Minibinder edits against LolB

The target is the outer-membrane lipoprotein LolB from Sphaerotilaceae.

Target sequence: MRVAALLLSLALAGCAQLPRAPVGDTAEAHLSGRLSVSVAGTVHNRGTGGAASFELFGDPQAGRLELTSPLGTLIARATWRPGMVSLQTPDGERRFDDLDSLTREMLGETVPVAALFDWLKARPWPAAPHQQTASGFEQLGWRIEPKLPALVATRVAEPVVTLRARLDEAP

Starting binder sequence: DDDDDEDIDEEFRRAQRNMPENMINFMMDFMEKFEENGGKVDPKEMRRFMLRMSIFMAMFLASLEQQ

Computed backbone of the complex, before any changes:
């Protein structure tokens, strides 16, 4: 009902559409760039991986991670807030209990997406212990090597997963 | 002489160029597991496979848009 009223209102105003506030220009946490993931081969599995542009919005309690093509085609969008975690793909939308469940379904391994907000700023996530290394730190079973605007995060357990990110602008 | 733009762009480009092989490898690993299990797959594993294939297909199509 309300959607039909909105569409009629836009038709009456002609084809001019008012954009929403630019997402990439807000004062809220917003990180964007390129992301690649590689999974090393083992004796039991072949290696694999993928690459996409990403945008990360919000904070660990409520946020959004969007993966897109260079032309803006949606690959995947994860959205979370208290009591709700969802993943949208071209095939539809699925709900999850938490971000850990979402990443385990997507990647086969839990990835602490909430920690990315700090890792992409070259610092440990405050919610978990860390150890310093020669090239950065280790946290949650990942070796984090920040060289901003680039980040390399490697899960040390087999199969080794390497996440590489490059920010469009250093935070 | 270390140029951060060139190193990272090359890794990203390599990942994009490897997308067809990466997708094929993921499919082959699933098919081998399927055959080892006598053609039976846990429904939860099938859902997981379909989700990951959907993401791989979207990334593959995205890499073709760059061509």
């Amino acid at each position: 009902m309300r959607v039909a009223a909105l569409l009629l209102s836009l038709a009456l105003a002609g084809c001019a559409q008012l954009p929403r506030a630019p997402v990439g220009d807000t004062a809220e946490a917003h990180l964007s760039g390129r992301l690649s993931v590689s999974v090393a081969g083992t004796v039991h599995n072949r290696g694999t991986g993928g690459a996409a542009s990403f945008e990360l919005f919000g904070d660990p309690q409520a946020g959004r991670l969007e993966l897109t093509s260079p032309l803006g085609t949606l690959i995947a969008r994860a959205t979370w807030r208290p009591g709700m975690v969802s993943l949208q793909t071209p095939d539809g939308e699925r709900r999850f209990d938490d971000l850990d469940s979402l990443t385990r379904e997507m990647l086969g391994e839990t990835v602490p997406v909430a920690a990315l907000f700090d890792w992409l700023k070259a610092r440990p996530w405050p919610a978990a212990p860390h150890q310093q290394t020669a090239s950065g730190f280790e946290q949650l079973g990942w070796r984090i090597e920040p060289k901003l605007p680039a980040l390399v995060a490697t899960r040390v357990a087999e199969p080794v997963v390497t996440l590489r990110a490059r920010l469009d602008e250093a935070p | 002489d270390d140029d951060d733009d060139e190193d990272i762009d090359e890794e990203f480009r390599r990942a994009q160029r490897n997308m067809p092989e990466n997708m094929i490898n993921f499919m082959m690993d699933f098919m081998e597991k399927f055959e080892e299990n006598g053609g039976k797959v846990d429904p939860k594993e099938m859902r997981r496979f379909m989700l990951r294939m959907s993401i791989f297909m979207a990334m593959f199509l995205a890499s073709l848009e760059q061509q």

All complexes here are modelled, and the binding outcomes are predicted from them rather than measured.

1. N22H/R48N/S54Y changes one residue in the binder's first helix and two in its second. The starting design has no reliable placement on the target, so the old residues have no known partners. The combination is expected to weaken binding. The variant cannot be placed either, leaving no contacts to explain the decline. The starting sequence remains the working design.

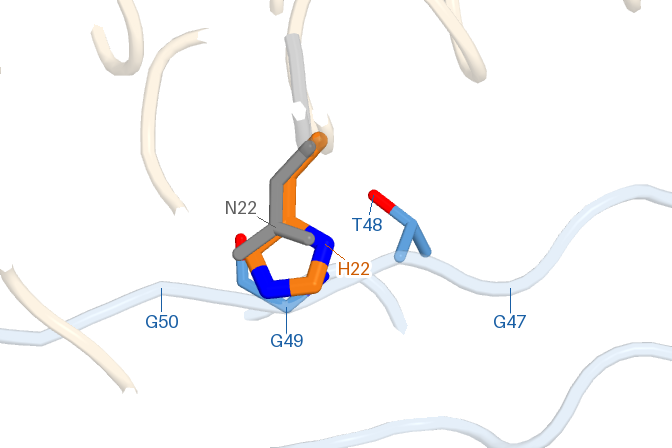
N22H near target Gly47, Thr48, Gly49 and Gly50, with the old side chain gray, the new one orange and target residues blue. Only one of the repeated predictions is pictured each time, with dashes for its possible hydrogen bonds; the text goes by what most predictions agree on, which may be fewer bonds.

2. M19Q replaces a hydrophobic first-helix methionine, whose contacts are unknown, with a polar residue of similar length. The variant's engagement with the target likely remains steady. Its position on the target is still uncertain, so the result says little about what this site needs. The edit is not kept.

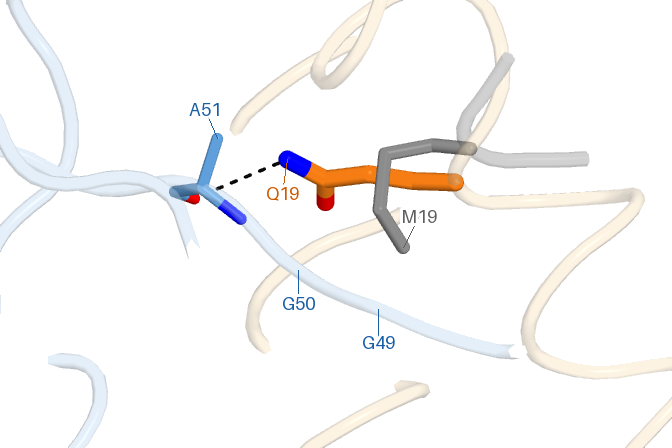
M19Q beside target Gly49, Gly50 and Ala51.

3. F12L trades an aromatic ring in the first helix, again without established partners, for a smaller aliphatic side chain. The binding outlook is likely neutral. No dependable complex emerges, and an edit may have little to disturb in a binder that has yet to settle on a site. The working design keeps Phe12.

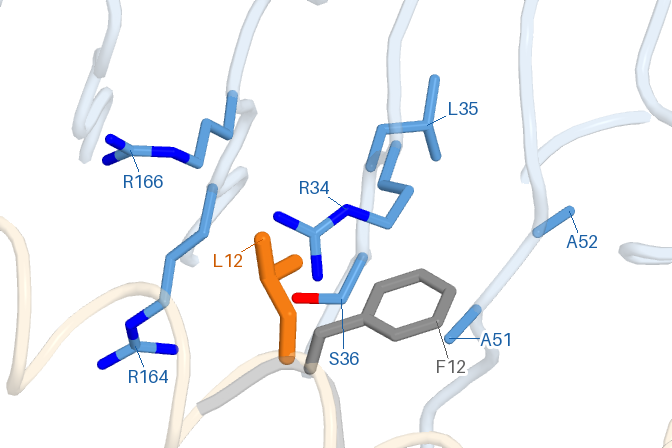
F12L with target Arg34, Leu35, Ser36, Ala51, Ala52, Arg164 and Arg166.

4. I8F puts an aromatic ring in place of first-helix Ile8, which has no assignable contacts. The resulting binder is predicted to outperform the working design. It now takes up a defined position, with Phe8 resting on the target's strand residues Arg34, Arg164, Ala165 and Arg166. A flat ring can lie against both the aliphatic stems and the guanidinium groups of arginines, which probably anchors the helix in a way that branched isoleucine cannot. I8F enters the working design.

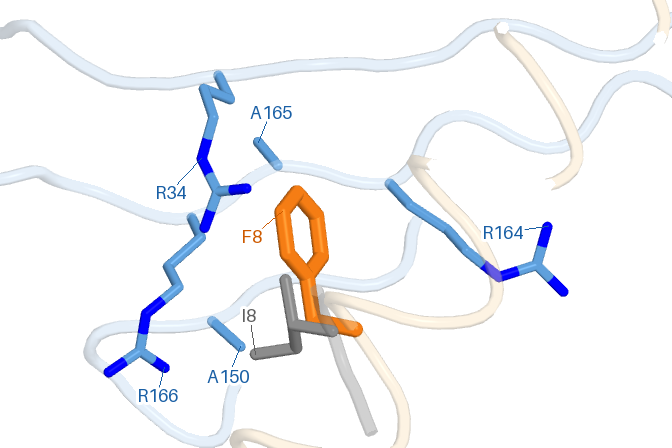
I8F among target Arg34, Ala150, Arg164, Ala165 and Arg166.

5. D5E/F8A/E11I alters three first-helix residues. Binder Asp5 forms a salt bridge with target Arg166, Phe8 occupies the arginine patch, and Glu11 lies against target Arg164. With these edits, binding would probably be severely compromised. The model no longer places the binder with confidence. Losing the ring is the most plausible cause, given what adding it achieved, although removing an acid beside Arg164 may contribute. None of the edits is kept.

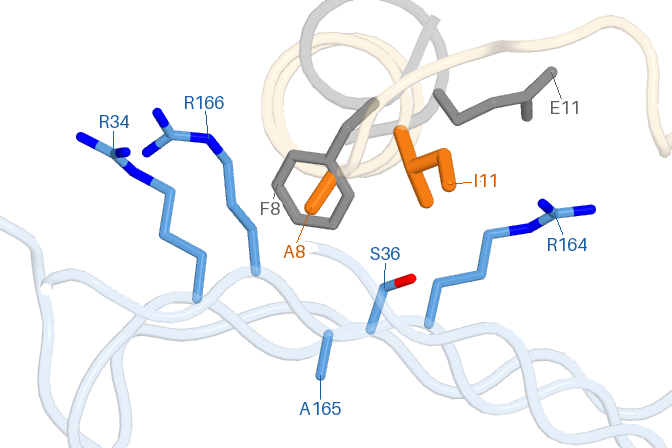
F8A and E11I near target Arg34, Ser36, Arg164, Ala165 and Arg166.

6. F12V shrinks binder Phe12, which in the working design covers the target's strand residues Arg34, Leu35, Ala51 and Ala52. The binder is predicted to grip the target more loosely, and its placement becomes uncertain. Valine is probably too short to fill the space over the two small alanines, and it is also a poorer helix former. Unlike variant 3, this edit has a settled interface to disrupt. Phe12 stays.

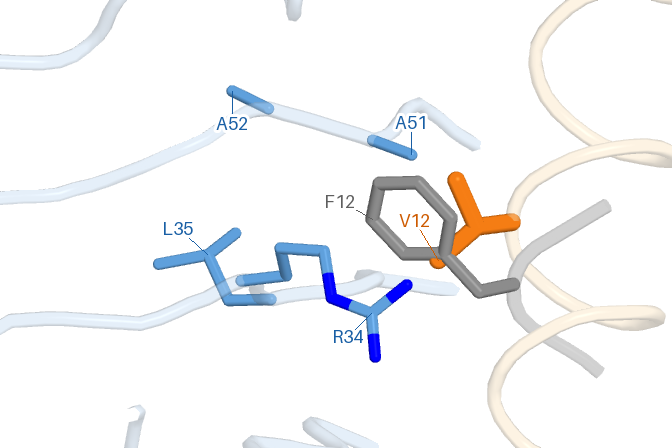
F12V facing target Arg34, Leu35, Ala51 and Ala52.

7. D9L/F12L/N22Y edits three contacts along the first helix. Binder Asp9 pairs with target Arg34, Phe12 covers the adjoining strand surface, and Asn22 rests on target Thr48 and Gly49, hydrogen-bonding to the Gly49 backbone. The set is expected to weaken binding sharply. No reliable complex remains. The edits remove a charge pair, take away a ring and put a bulky residue close to the target's backbone. Any of these could be responsible, and all three are dropped.

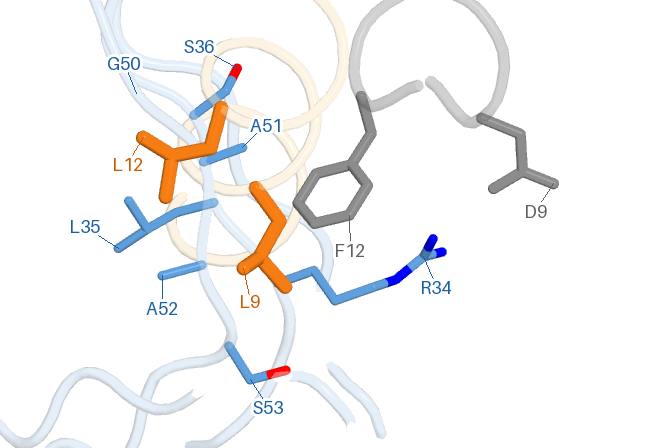
F12L and D9L, with the variant laid onto the earlier design's pose, near target Arg34, Leu35, Ser36 and Gly50 to Ser53.

8. F12Y/E32D adds a hydroxyl to the ring over target Arg34, Leu35, Ala51 and Ala52, and shortens the first-helix acid that pairs with Arg46 in a target loop. The variant's engagement with the target likely intensifies. Tyr12 keeps the same partners, and Asp32 keeps the salt bridge. In the second helix, binder Ile55 gains contact with target Thr89, and Glu65 gains a hydrogen bond to the target's Leu71 backbone. Preserving the ring and the charge while adjusting their fit may seat the whole binder better, but neither edit can be credited alone. Both join the working design.

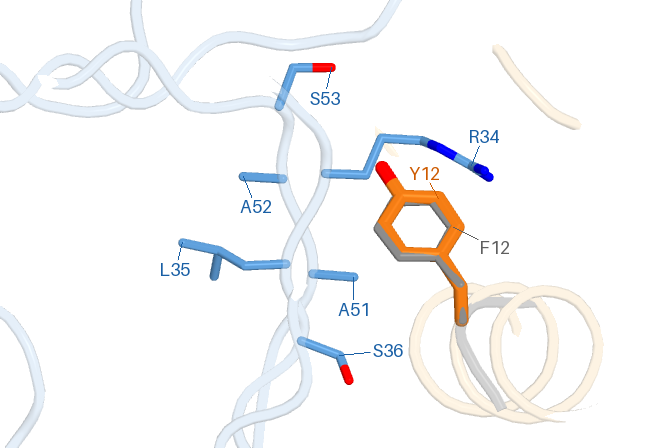
F12Y with target Arg34, Leu35, Ser36, Ala51, Ala52 and Ser53.

9. D5E lengthens the binder acid that lies against target Arg166 and forms a salt bridge with it. The binding outlook is likely neutral. Glu5 makes the same contacts, presumably because the flexible arginine can meet a carboxylate at either reach. This also suggests that F8A or E11I, rather than D5E, lies behind the loss in variant 5. The working design retains Asp5.

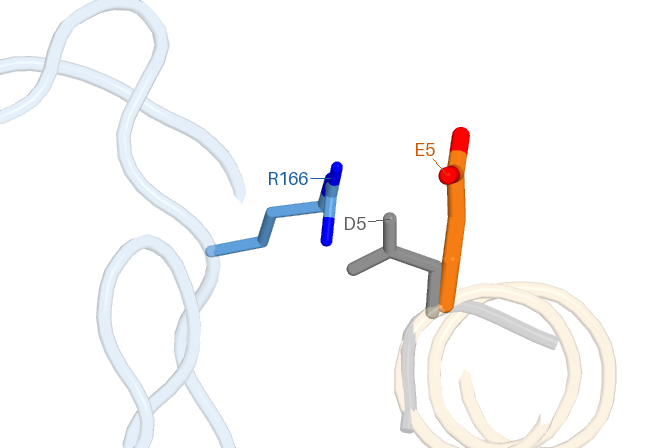
D5E beside target Arg166, with the old binder laid onto the new pose.

10. F8H/D32N/A62R changes the binder's ring on the arginine patch, its acid paired with target Arg46, and second-helix Ala62, which touches Ser69 in a target loop. The binder is predicted to underperform the working design by a wide margin, and it loses its defined position. Histidine offers a smaller, more polar ring, asparagine cannot form a salt bridge, and arginine may crowd the loop. Each is a plausible cost, but their shares cannot be separated. The edits are discarded.

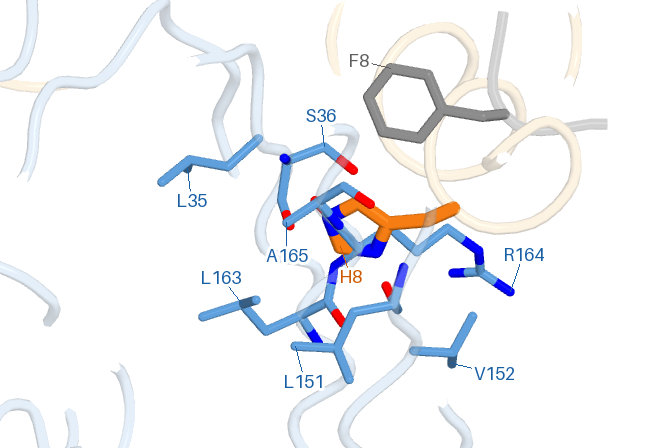
F8H, with the variant laid onto the earlier design's pose, near target Leu35, Ser36, Leu151, Val152, Leu163, Arg164 and Ala165.

11. A58M extends a small second-helix residue that touches the target's strand residue Ile75. With this edit, binding would probably be much the same. Met58 reaches target Pro90 as well as Ile75, and binder Glu65 picks up target Pro70, while binder Ser54 stops packing against target Asp91. There appears to be room for a longer hydrophobic side chain, but the gains may be offset by the lost contact. The edit is not adopted here.

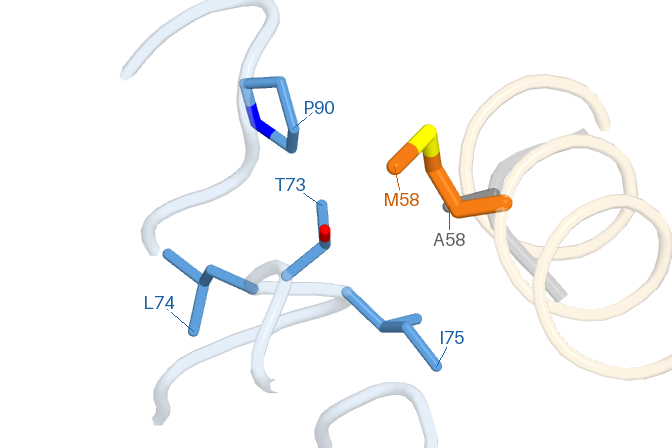
A58M near target Thr73, Leu74, Ile75 and Pro90.

12. F26I/A58M/M59L changes hydrophobic residues in both helices. Binder Phe26 has no consistent target contact, Ala58 touches target Ile75, and Met59 touches target Gly50 and Ile75. The binder is predicted to grip the target far more tightly than the working design does. Met58 and Leu59 both meet Ile75, while Ile26 still has no lasting partner on the target. Binder Leu51 gains contact with target Met106, Ile55 reaches target Ala76, and Arg48 hydrogen-bonds to the target's Glu105 backbone. The first helix gives up some contacts with target Asn45, Thr48 and Arg166. Repacking within the binder may present the second helix more favorably. Since A58M alone is neutral, the gain probably requires F26I, M59L or an interplay among the edits. All three are carried forward.

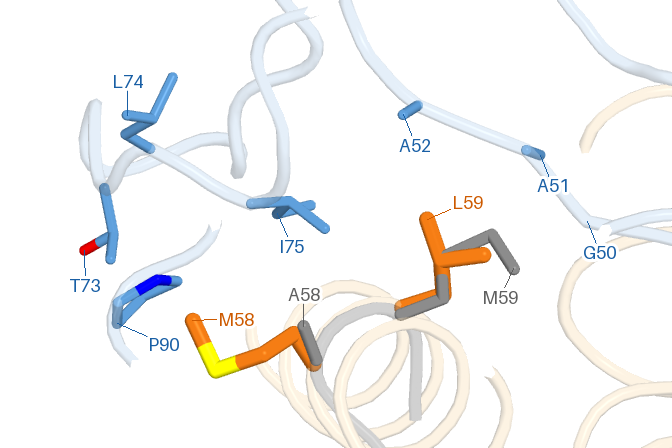
M59L and A58M with target Gly50, Ala51, Ala52, Thr73, Leu74, Ile75 and Pro90.

13. N22D/R48K/L51V makes three conservative substitutions. Binder Asn22 sits on target Thr48 and Gly49, Arg48 contacts Glu105 in a target helix and bonds to its backbone, and Leu51 lies against target Leu87 and Met106. The set is expected to weaken binding greatly. Asp22 preserves the old contacts, but Lys48 only grazes Glu105, and Val51 leaves Met106 and merely brushes its other neighbors. Binder Glu65 also loses its hold on target Ser69, Pro70 and Leu71, and a few new contacts elsewhere do not compensate. The shorter side chains probably loosen the second helix, though the new charge at position 22 could also matter. The working design is unchanged.

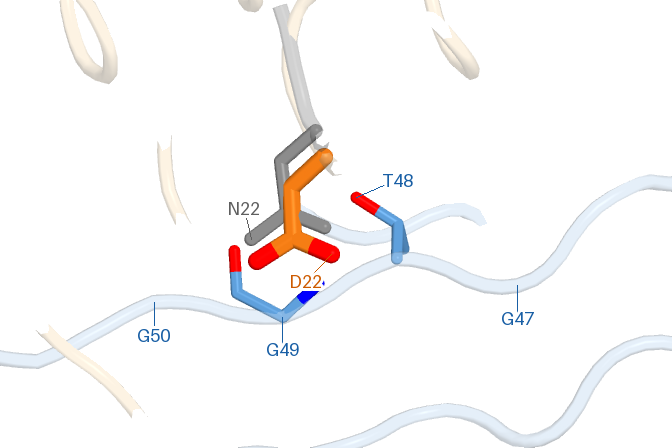
N22D beside target Gly47, Thr48, Gly49 and Gly50.

14. R47Q/R48A removes two second-helix arginines. Binder Arg47 makes only glancing contact with target Arg94, whereas Arg48 bonds to the target's Glu105 backbone. The variant's engagement with the target likely fades. Gln47 settles against Arg94, and Ala48 still touches Glu105 but cannot supply the hydrogen bond. Binder Leu51 and Arg52 shift from target Met106 toward Glu105 and Arg104, respectively, and binder Asp4 loses its salt bridge to target Lys147. As in variant 13, Arg48 may be needed to hold this end of the helix in register, although it is not the only residue changed. Both arginines stay.

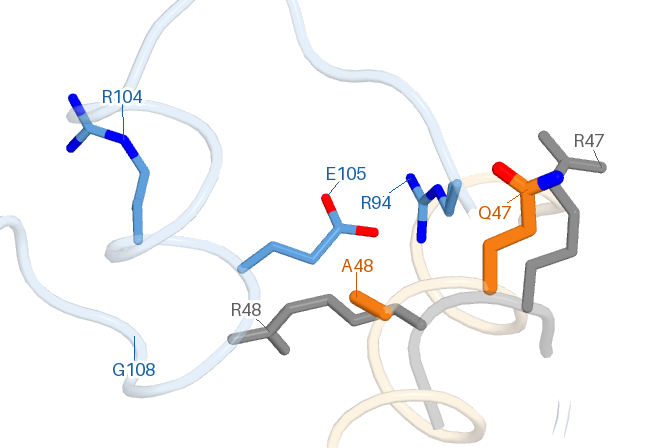
R48A and R47Q near target Arg94, Arg104, Glu105 and Gly108.

15. N22S shortens the first-helix residue that rests on target Thr48 and Gly49 and bonds to the Gly49 backbone. The binding outlook is likely neutral. Ser22 keeps the hydrogen bond and the Thr48 contact. Binder Met19 and Phe56 gain contact with target Gly50 and Gly49, respectively, while Glu65 loses its bond to the target's Leu71 backbone. Glycines leave the backbone exposed, so a small polar side chain seems sufficient here. The working design keeps Asn22.

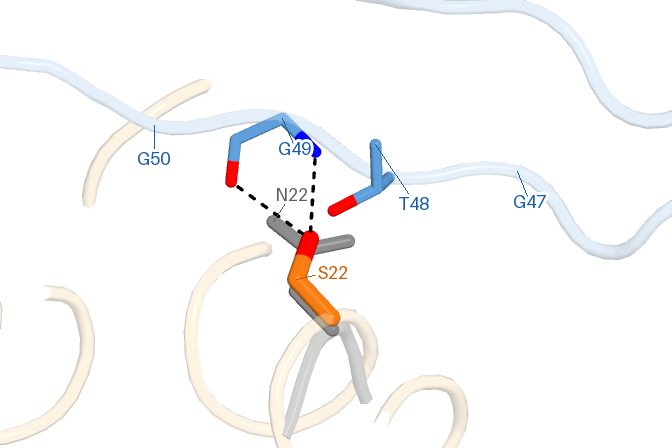
N22S against target Gly47, Thr48, Gly49 and Gly50.

16. E11K/Q16E/R48H edits both helices. Binder Glu11 lies against target Arg164, Gln16 just reaches target Ala51, and Arg48 bonds to the target's Glu105 backbone. The binder is predicted to fall well short of the working design, and it can no longer be placed reliably. Lys11 would bring a positive charge to an arginine-rich surface, and histidine may lack the reach of Arg48. These explanations are tentative without a dependable complex, and Q16E may also contribute. None of the edits is kept.

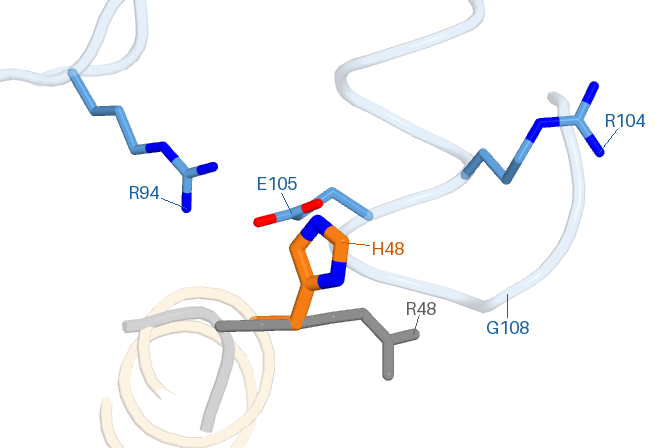
R48H, with the variant laid onto the earlier design's pose, near target Arg94, Arg104, Glu105 and Gly108.

The best design overall is variant 12, which carries I8F/F12Y/F26I/E32D/A58M/M59L. Its interface is confidently modelled, and it is predicted to bind far better than the starting design.

Final binder sequence: DDDDDEDFDEEYRRAQRNMPENMINIMMDFMDKFEENGGKVDPKEMRRFMLRMSIFMMLFLASLEQQ

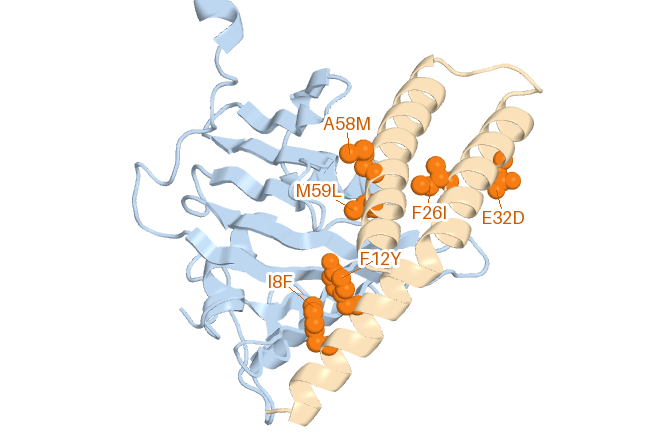
The whole final complex, with the target pale blue, the binder pale orange and side chains that differ from the start shown as orange spheres.

On the first helix, the predictions favor aromatic rings flanked by acids. Phe8, on the target's Arg34/Arg164/Arg166 patch, has the clearest individual support. Tyr12 covers the neighboring strand surface and, in the final model, bonds to the target's Ala52 backbone. Binder Asp4, Asp5 and Asp9 pair with target Lys147, Arg166 and Arg34, respectively, Glu11 lies against Arg164, and Asp29 and Asp32 both pair with Arg46. Position 5 accepts either acid, and position 22 accepts asparagine or serine against the exposed Gly49 backbone.

On the second helix, the predictions favor a hydrophobic face with polar contacts at each end. Binder Leu51 and Ile55 meet target Leu87 and Met106, while Met58 and Leu59 cover target Ile75. At one end, binder Arg48 and Arg52 bond to the backbone of target Glu105 and Met106, and at the other, Glu65 holds the target's Ser69–Leu71 loop.

The models argue against giving up the large rings at binder positions 8 and 12. They also disfavor removing or reversing the negative charge at positions 9, 11 and 32, replacing Arg48 and shortening Leu51, though that evidence comes only from combined edits.